Editing an antibody against a Bacillaceae DUF2922 protein

The target is a DUF2922 domain-containing protein from Bacillaceae: MDKVLELYFITADEKTAKIQIEDPVEPVDEAKVRAAMNEMIASQAFKNSAGPYVSAKEARLVATTKTTYLF

The starting antibody Fv, numbered sequentially along each chain: VH: QVQLQQSGAELAKPGASVNLSCKASGYTQKFLIIHWVKQRPGQGLEWIGYIFLRVDLASYNQQFKDKATLTADKSSSTAYMQLSRLTYEDSSVYYCARMPDNFYIDEDYEDVWGTGTTVTVSS VL: DVLMTQIPLSLPVSLGDQASISCRSSQNLQDDDGNEYLEWYLQKPGQSPKLLIYKVSNRQSGVPDRFSGSGSGTDFTLKISRVEAEDLGVYYCFQSNQSRATFGSGTKLEIK

The predicted pose of the binder on its target:
């Protein structure tokens, strides 16, 4: 099972941007994640084609499983 | 100019743990990401993971998730890697590096590598 | 994980020859914005690796113009137009487009 912590930001152009953290330390510390995202925004170091990151939208811990039925 | 200074060589017994450090200096980036790379003698490069130095968040190669623990200390600009439950297969040179990343649209792509830390696991 | 396969594993050359190294990924490396974060590194004997090419085809500062990168999707190539002695070592491709970065297996460039 692959786990990814997805950090979602809002850009200056009001679009959504994502940073993915592979195989994060568990359990995920919500307060630490919130503080990290705020520090990333405050740094002004992060941007994409839609502009710099200006606010935190959400964080998701995503787990993916696959079941294969061969015929 | 960014410089990465790695801690000295480690000699350890099987089953032990070691702690490696990578101190960053001379950087002007507001955020620095440190990668860790393993190279066994005569073998290729293996990517272990990276850490956001400023906020102590780490992303791992799944193969190293139970072997390596990445941490960072913002106040000293130092990234750390602990290798646990050492086996002879962990005997390697371990590099820390700043590498290009995909978080910026218009970036100055410059890599910086430490000189590596040799870990020898021996009885 | 994305598997990066390099061909050849060993490339013996004479000085002045052209060299060509292939790198194939198990997945398309192009991200949602159309970017391909495919890099080439050289590790000379006894040294740390050093970036040559970033984003498929861009030479890093200080890298001679005899080095060129090309390709897209799953197939990428590094070419050296005239091999010099300082070019010897092991070449690695590296991808970081997917959330899990991967080195290729390496290609050792050596004198015949």
């Amino acid at each position: 099972m692959d786990k990814v912590l997805e950090l979602y930001f809002i850009t200056a152009d009001e679009k959504t941007a994502k940073i993915q953290i592979e195989d994060p330390v568990e359990p995920v510390d919500e307060a630490k994640v919130r503080a990290a995202m705020n520090e990333m925004i405050a740094s002004q170091a992060f941007k994409n084609s839609a502009g710099p990151y200006v606010s935190a939208k959400e964080a998701r811990l995503v787990a993916t499983t696959k079941t294969t039925y061969l015929f | 100019q960014v410089q990465l200074q790695q801690s000295g060589a480690e000699l350890a017994k099987p089953g032990a743990s070691v702690n490696l450090s990578c101190k960053a200096s001379g950087y002007t980036q507001k955020f620095l990401i440190i990668h860790w790379v393993k190279q066994r003698p005569g073998q290729g490069l293996e990517w272990i993971g990276y850490i956001f130095l400023r906020v102590d968040l780490a992303s791992y190669n799944q193969q190293f998730k139970d072997k390596a623990t990445l941490t960072a200390d913002k106040s000293s600009s130092t990234a750390y890697m602990q290798l646990s439950r050492l086996t002879y297969e962990d005997s390697s040179v371990y590099y820390c590096a700043r590498m290009p990343d995909n978080f910026y649209i218009d970036e100055d792509y410059e890599d910086v590598w430490g000189t590596g830390t040799t870990v020898t696991v021996s009885s | 994980d994305v598997l990066m396969t390099q061909i050849p594993l060993s490339l013996p050359v004479s000085l002045g020859d052209q060299a060509s190294i292939s790198c194939r990924s198990s997945q398309n490396l192009q991200d949602d914005d159309g970017n391909e974060y495919l890099e080439w590194y050289l590790q000379k004997p006894g040294q740390s690796p050093k970036l040559l090419i970033y984003k498929v085809s861009n030479r890093q500062s200080g890298v001679p113009d005899r080095f060129s990168g090309s390709g897209s999707g799953t197939d990428f190539t590094l070419k050296i137009s005239r091999v010099e002695a300082e070019d010897l070592g092991v070449y690695y491709c590296f991808q970081s487009n997917q959330s899990r970065a991967t080195f290729g297996s390496g290609t050792k460039l050596e004198i015949k």

All structures and effects described here come from computation, not from experiment.

1. Heavy-chain A to G at position 58 comes with I to R at 105. A58 grazes target I21, E22 and P24, while I105 rests on target K47. The variant outperforms the start in silico and becomes the template. Heavy-chain G58 and Y60 gain backbone hydrogen bonds to target V25 and D23, and R105 also reaches target N48. Glycine may let the backbones draw closer, though neither edit is tested alone.

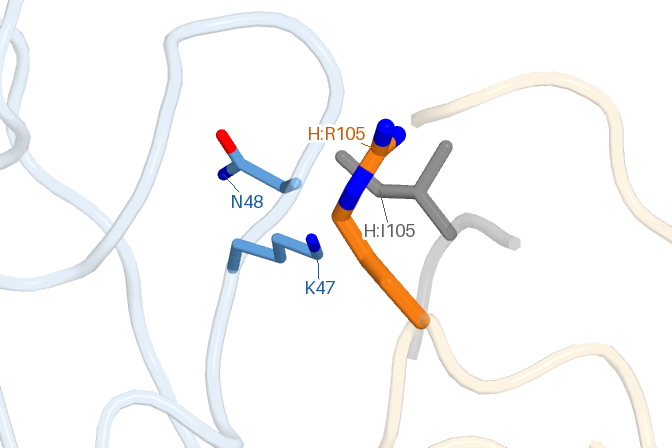
Heavy-chain I105R near target K47 and N48, with the old binder overlaid on the new pose (old side chain gray, new orange, target blue). Here and below, any dashes link polar atoms that lie close in one sampled model; a bond that most other predictions lack is treated as absent in the text.

2. Heavy-chain Y104, against target A45 and F46, goes to V, and light-chain S99, hydrogen-bonded to target E22, goes to Q. Predicted binding is essentially unchanged, so the template stays. V104 keeps F46, and Q99 touches E22 without the bond. A new hydrogen bond from light-chain Q98 to target Q20 may compensate.

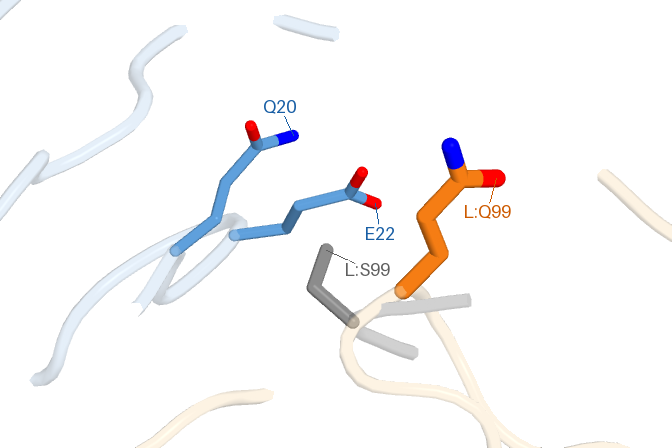
Light-chain S99Q with target Q20 and E22.

3. Heavy-chain Y104 and R105, which cover target A45 through N48, both become F. The result ties with the template in silico and is set aside. The rings retain F46 and K47, suggesting that the lost A45 and N48 contacts matter little here.

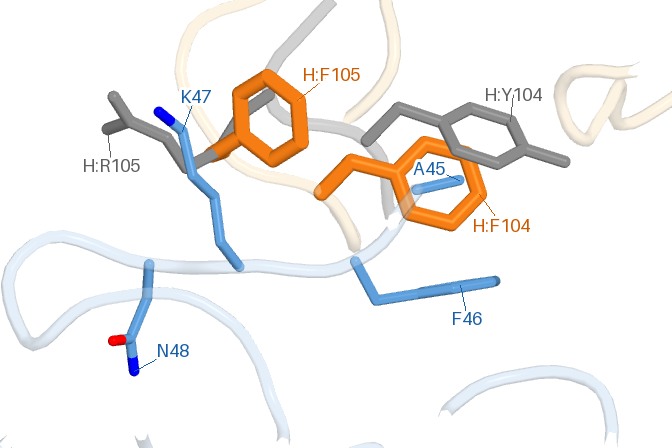
Heavy-chain R105F and Y104F beside target A45, F46, K47 and N48.

4. The edits are heavy-chain F to I at 31, I to L at 51 and Y to R at 104, plus light-chain R to M at 100. In order, the old residues touch target E39, M40, S43 and F46; V25; A45 and F46; and E22 and D23. This combination is predicted to weaken binding and is dropped. I31 has no stable partner, R104 leaves F46, and uncharged M100 forfeits the salt bridges to E22 and D23. Any of these could contribute.

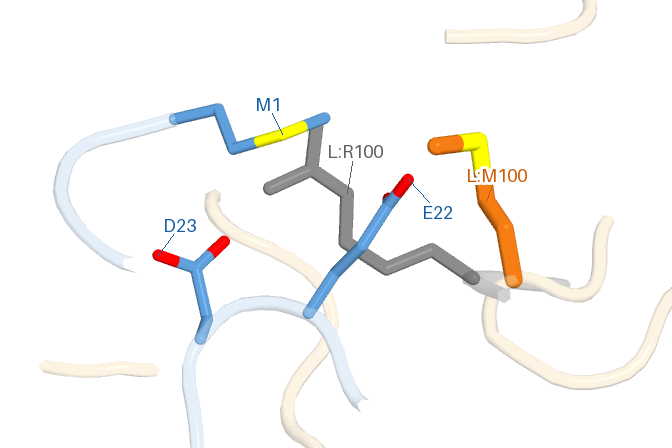
Light-chain R100M with target M1, E22 and D23.

5. Heavy-chain V55, on target A36 and E39, becomes H, while light-chain D33, skimming target N48 and S49, becomes Q. The pair underperforms in silico. H55 and Q33 add hydrogen bonds to E39 and S49, and heavy-chain I51 slips off target V25. The contacts offer no clear explanation.

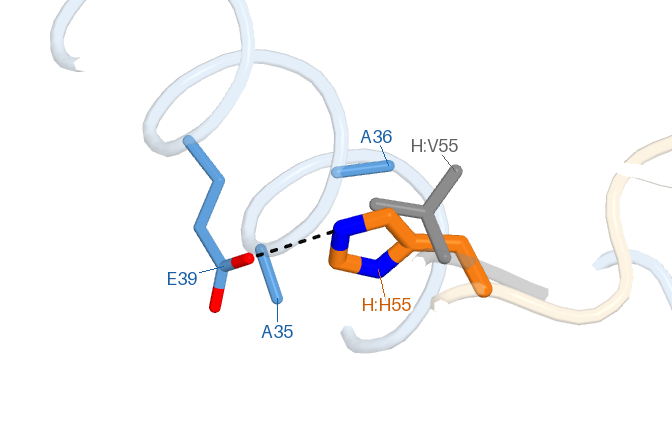
Heavy-chain V55H beside target A35, A36 and E39.

6. Light-chain D to Q at 33 returns, with heavy-chain Y to V at 50, F to L at 52 and L to I at 57. Y50 brushes target I21 and V25, F52 meets target F46, and L57 lies on I21 and target A36. Predicted binding weakens sharply. V50 loses touch, L52 adds target M40, and I57 trades I21 for target K32. Removing two aromatic rings may leave this hydrophobic surface poorly filled.

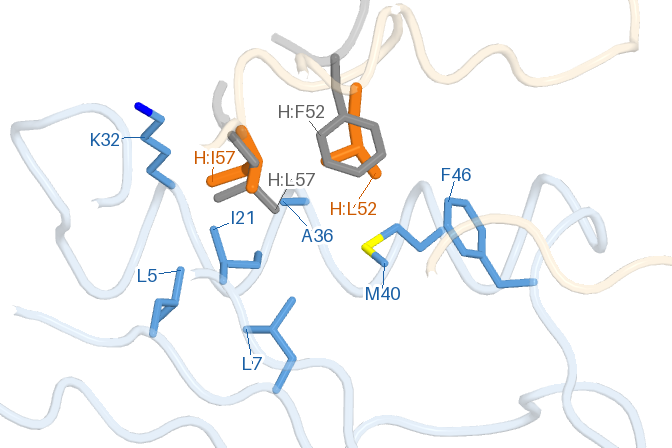
Heavy-chain L57I and F52L among target I21, K32, A36, M40 and F46.

7. Heavy-chain R54, salt-bridged to target E39, changes to Q, and G58, backbone-bonded to target V25, changes to I. The variant badly underperforms in silico. Neutral Q54 hardly reaches E39, and I58 meets V25 without the hydrogen bond. Both the lost charge pair and crowding at 58 are plausible causes.

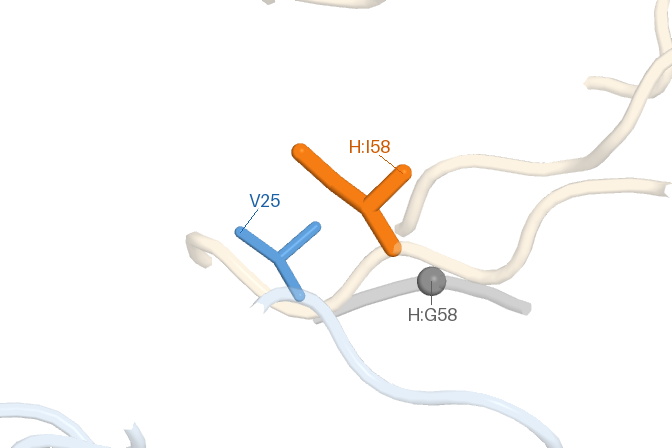
Heavy-chain G58I against target V25.

8. This variant has heavy-chain D to G at 56, L to I at 57, D to E at 101 and R to P at 105. D56 holds target K32, L57 touches target I21 and A36, D101 has no regular partner, and R105 meets target K47 and N48. Predicted binding holds level, and the template stays. G56 loosens from K32, but I57 reaches it along with target L5, and P105 keeps K47. Isoleucine at 57 therefore seems unlikely to explain variant 6 alone.

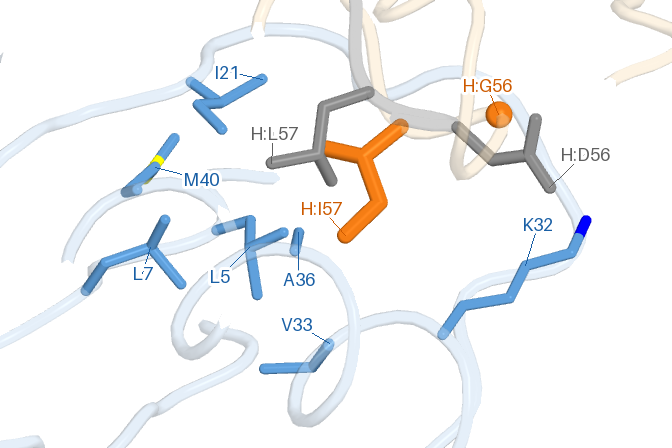
Heavy-chain L57I and D56G near target L5, I21, K32 and A36.

9. The heavy chain takes F to Y at 31, L to M at 57, G to S at 58 and Y to L at 104. The originals contact, respectively, the target's E39 to F46 stretch; I21 and A36; V25; and A45 and F46. Together the edits are predicted to weaken binding greatly. L104 keeps its partners, but Y31 leaves E39 and M40, and M57 only grazes the surface. The backbone bonds from heavy-chain 58 and 60 vanish, hinting that even serine crowds this spot.

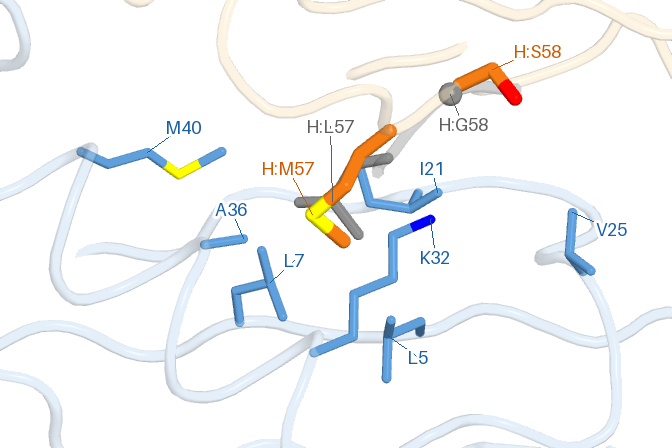
Heavy-chain L57M and G58S near target I21, V25 and A36.

10. Heavy-chain F31, on target E39, M40, S43 and F46, becomes M. Heavy-chain S59, hydrogen-bonded to the target E22 backbone, becomes Y. In silico, the variant underperforms by a wide margin. No reliable binding arrangement emerges, so it is only a guess that tyrosine is too bulky for 59.

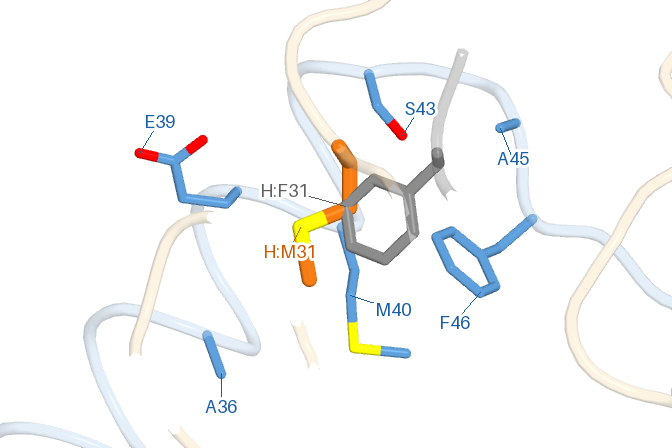
Heavy-chain F31M with target E39, M40, S43 and F46.

11. Next come heavy-chain S to V at 59 and R to K at 105, replacing the bond to target E22 and contacts with target K47 and N48. Much weaker binding is predicted. V59 touches target I21 but has no hydroxyl to offer, and the backbone bonds from heavy-chain G58 and Y60 disappear. K105 just skims K47. Since 105 tolerated F and P, valine is the likelier cause.

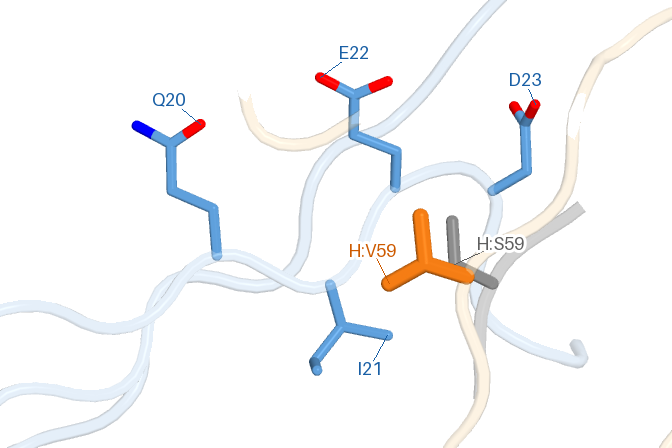
Heavy-chain S59V beside target Q20, I21, E22 and D23.

12. Heavy-chain F to Y at 31 is paired with L to F at 57, where leucine lies on target I21 and A36. F31 again starts on target E39, M40, S43 and F46. The pair heavily underperforms in silico. F57 spreads onto target L5, L7, V33 and M40, while Y31 touches only target A45 and F46. Broader contact need not mean a better fit, though either edit could be responsible.

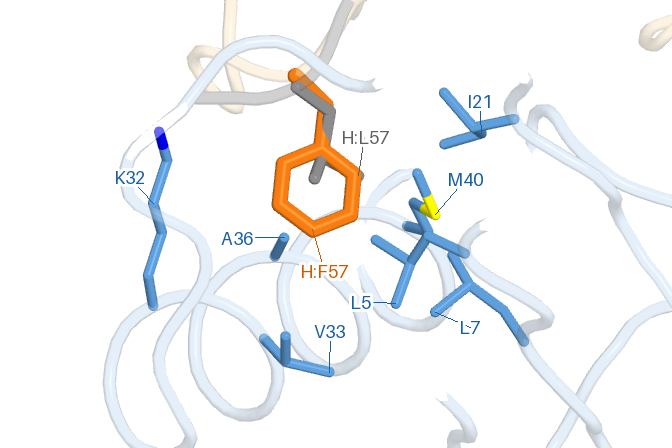
Heavy-chain L57F among target L5, L7, I21, V33, A36 and M40.

13. Heavy-chain F52, touching target F46, becomes W, and V55, on target A36 and E39, becomes F. This is predicted to strengthen binding, and the variant becomes the template. W52 shifts to target I21 and M40, and F55 adds M40. The larger rings probably cover this hydrophobic patch more fully.

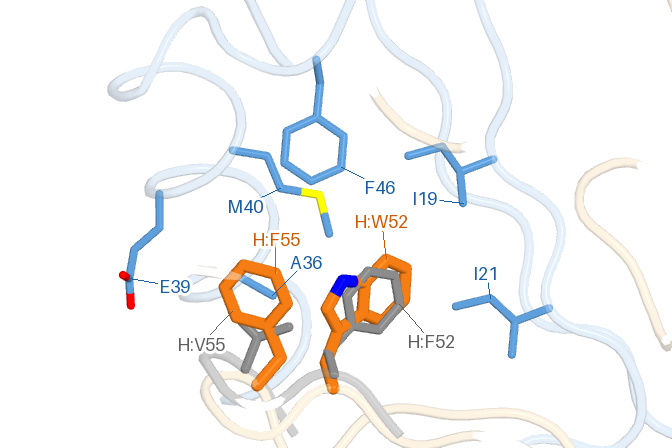
Heavy-chain V55F and F52W around target I21, A36, E39, M40 and F46.

14. The edits are heavy-chain G to F at 58, F to G at 103 and R to L at 105, with light-chain S to G at 99. The old residues engage, in order, target V25; I19 and F46; K47; and E22. Predicted binding falls steeply, and the edits are discarded. G103 abandons I19 and F46, G99 loses its hydrogen bond, and L105 moves to target A45 and F46. With F58, the backbone bonds at heavy-chain 58 and 60 break, again suggesting crowding.

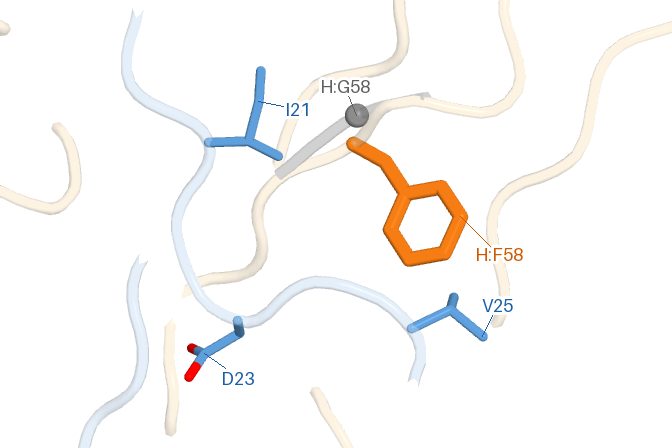
Heavy-chain G58F beside target I21, D23 and V25.

15. The heavy chain receives F to V at 31, D to G at 56, F to Y at 103 and Y to L at 104. F31 touches target E39, S43 and F46, and D56 forms a salt bridge with target K32. F103 lies on target I19 and F46, and Y104 on target A45 and F46. The variant outperforms the template in silico and replaces it. V31 touches only A45, and G56 keeps a backbone bond to K32. Y103 and L104 retain their partners, with Y103 adding a backbone bond to target K47. Heavy-chain W52 now meets F46, so smaller neighbors may have made room, but no edit can take sole credit.

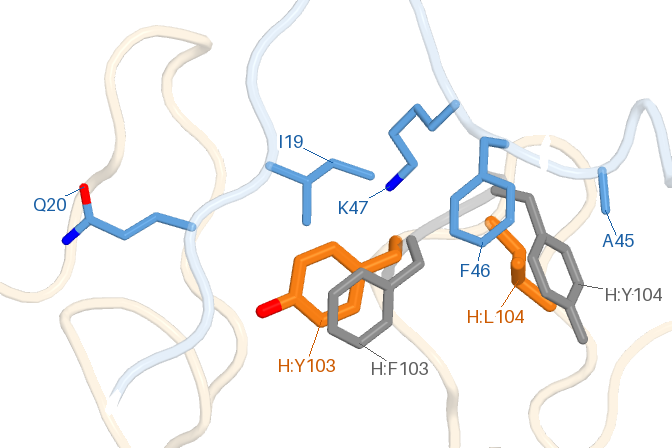
Heavy-chain F103Y and Y104L with target I19, A45, F46 and K47.

16. Here the heavy chain has W to Y at 52, L to P at 57, S to F at 59 and R to E at 105. The originals contact, in order, target F46; I21 and A36; E22; and Q44, A45 and K47. The set is predicted to weaken binding severely, and the model finds no dependable pose. Proline and phenylalanine may disrupt the backbone pairing around heavy-chain G58, but there are no contacts to confirm this.

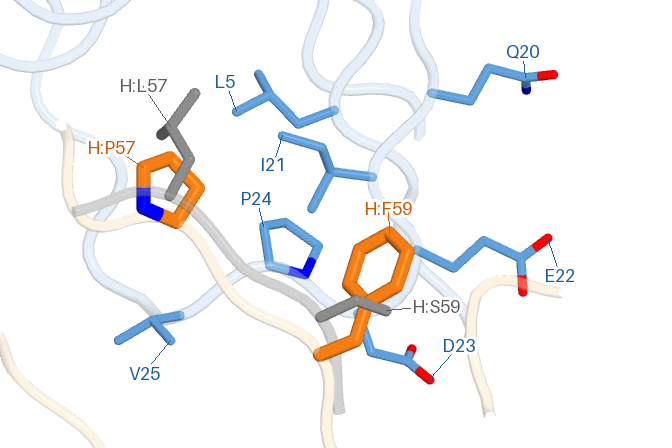
Heavy-chain S59F and L57P near target I21, E22, D23 and V25.

The best design is variant 15, which also carries the edits of variants 1 and 13 and far outperforms the start in silico: VH: QVQLQQSGAELAKPGASVNLSCKASGYTQKVLIIHWVKQRPGQGLEWIGYIWLRFGLGSYNQQFKDKATLTADKSSSTAYMQLSRLTYEDSSVYYCARMPDNYLRDEDYEDVWGTGTTVTVSS VL: DVLMTQIPLSLPVSLGDQASISCRSSQNLQDDDGNEYLEWYLQKPGQSPKLLIYKVSNRQSGVPDRFSGSGSGTDFTLKISRVEAEDLGVYYCFQSNQSRATFGSGTKLEIK

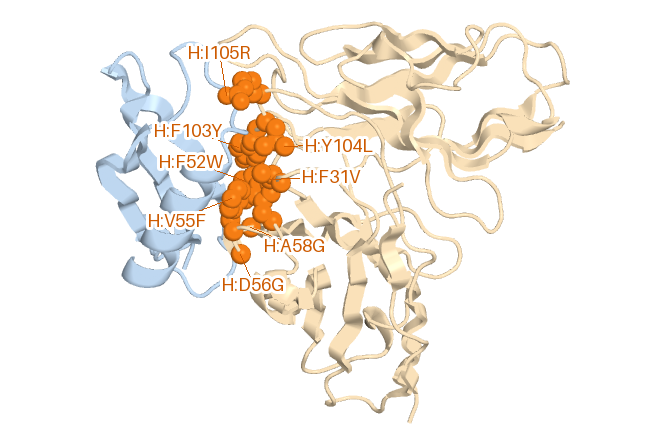
The final complex, target pale blue and antibody pale orange, with side chains that differ from the start as orange spheres.

The predictions favor a close backbone fit along target E22 to V25, made by heavy-chain G58, S59 and Y60. Keep 58 a glycine and 59 a small hydrogen-bonding serine: every variant that replaced either did far worse, although always alongside other edits.

The target's hydrophobic I19, I21, M40 and F46 appear to want aromatics at heavy-chain 52, 55 and 103, with leucine at 57. Avoid stripping those rings, and be wary of F, M or P at 57. Heavy-chain 31 is less clear, since V appears in the best design while I, M and Y appear only in poorer ones.

The favored design also pairs charges: heavy-chain R54 with target E39, heavy-chain K65 with target D2 and D23, light-chain R100 with target E22 and D23, and heavy-chain E107 with target K47. Variants neutralizing R54 or R100 underperformed. Heavy-chain 56, 104 and 105 look more forgiving, provided the backbone pairing and aromatic cover stay intact.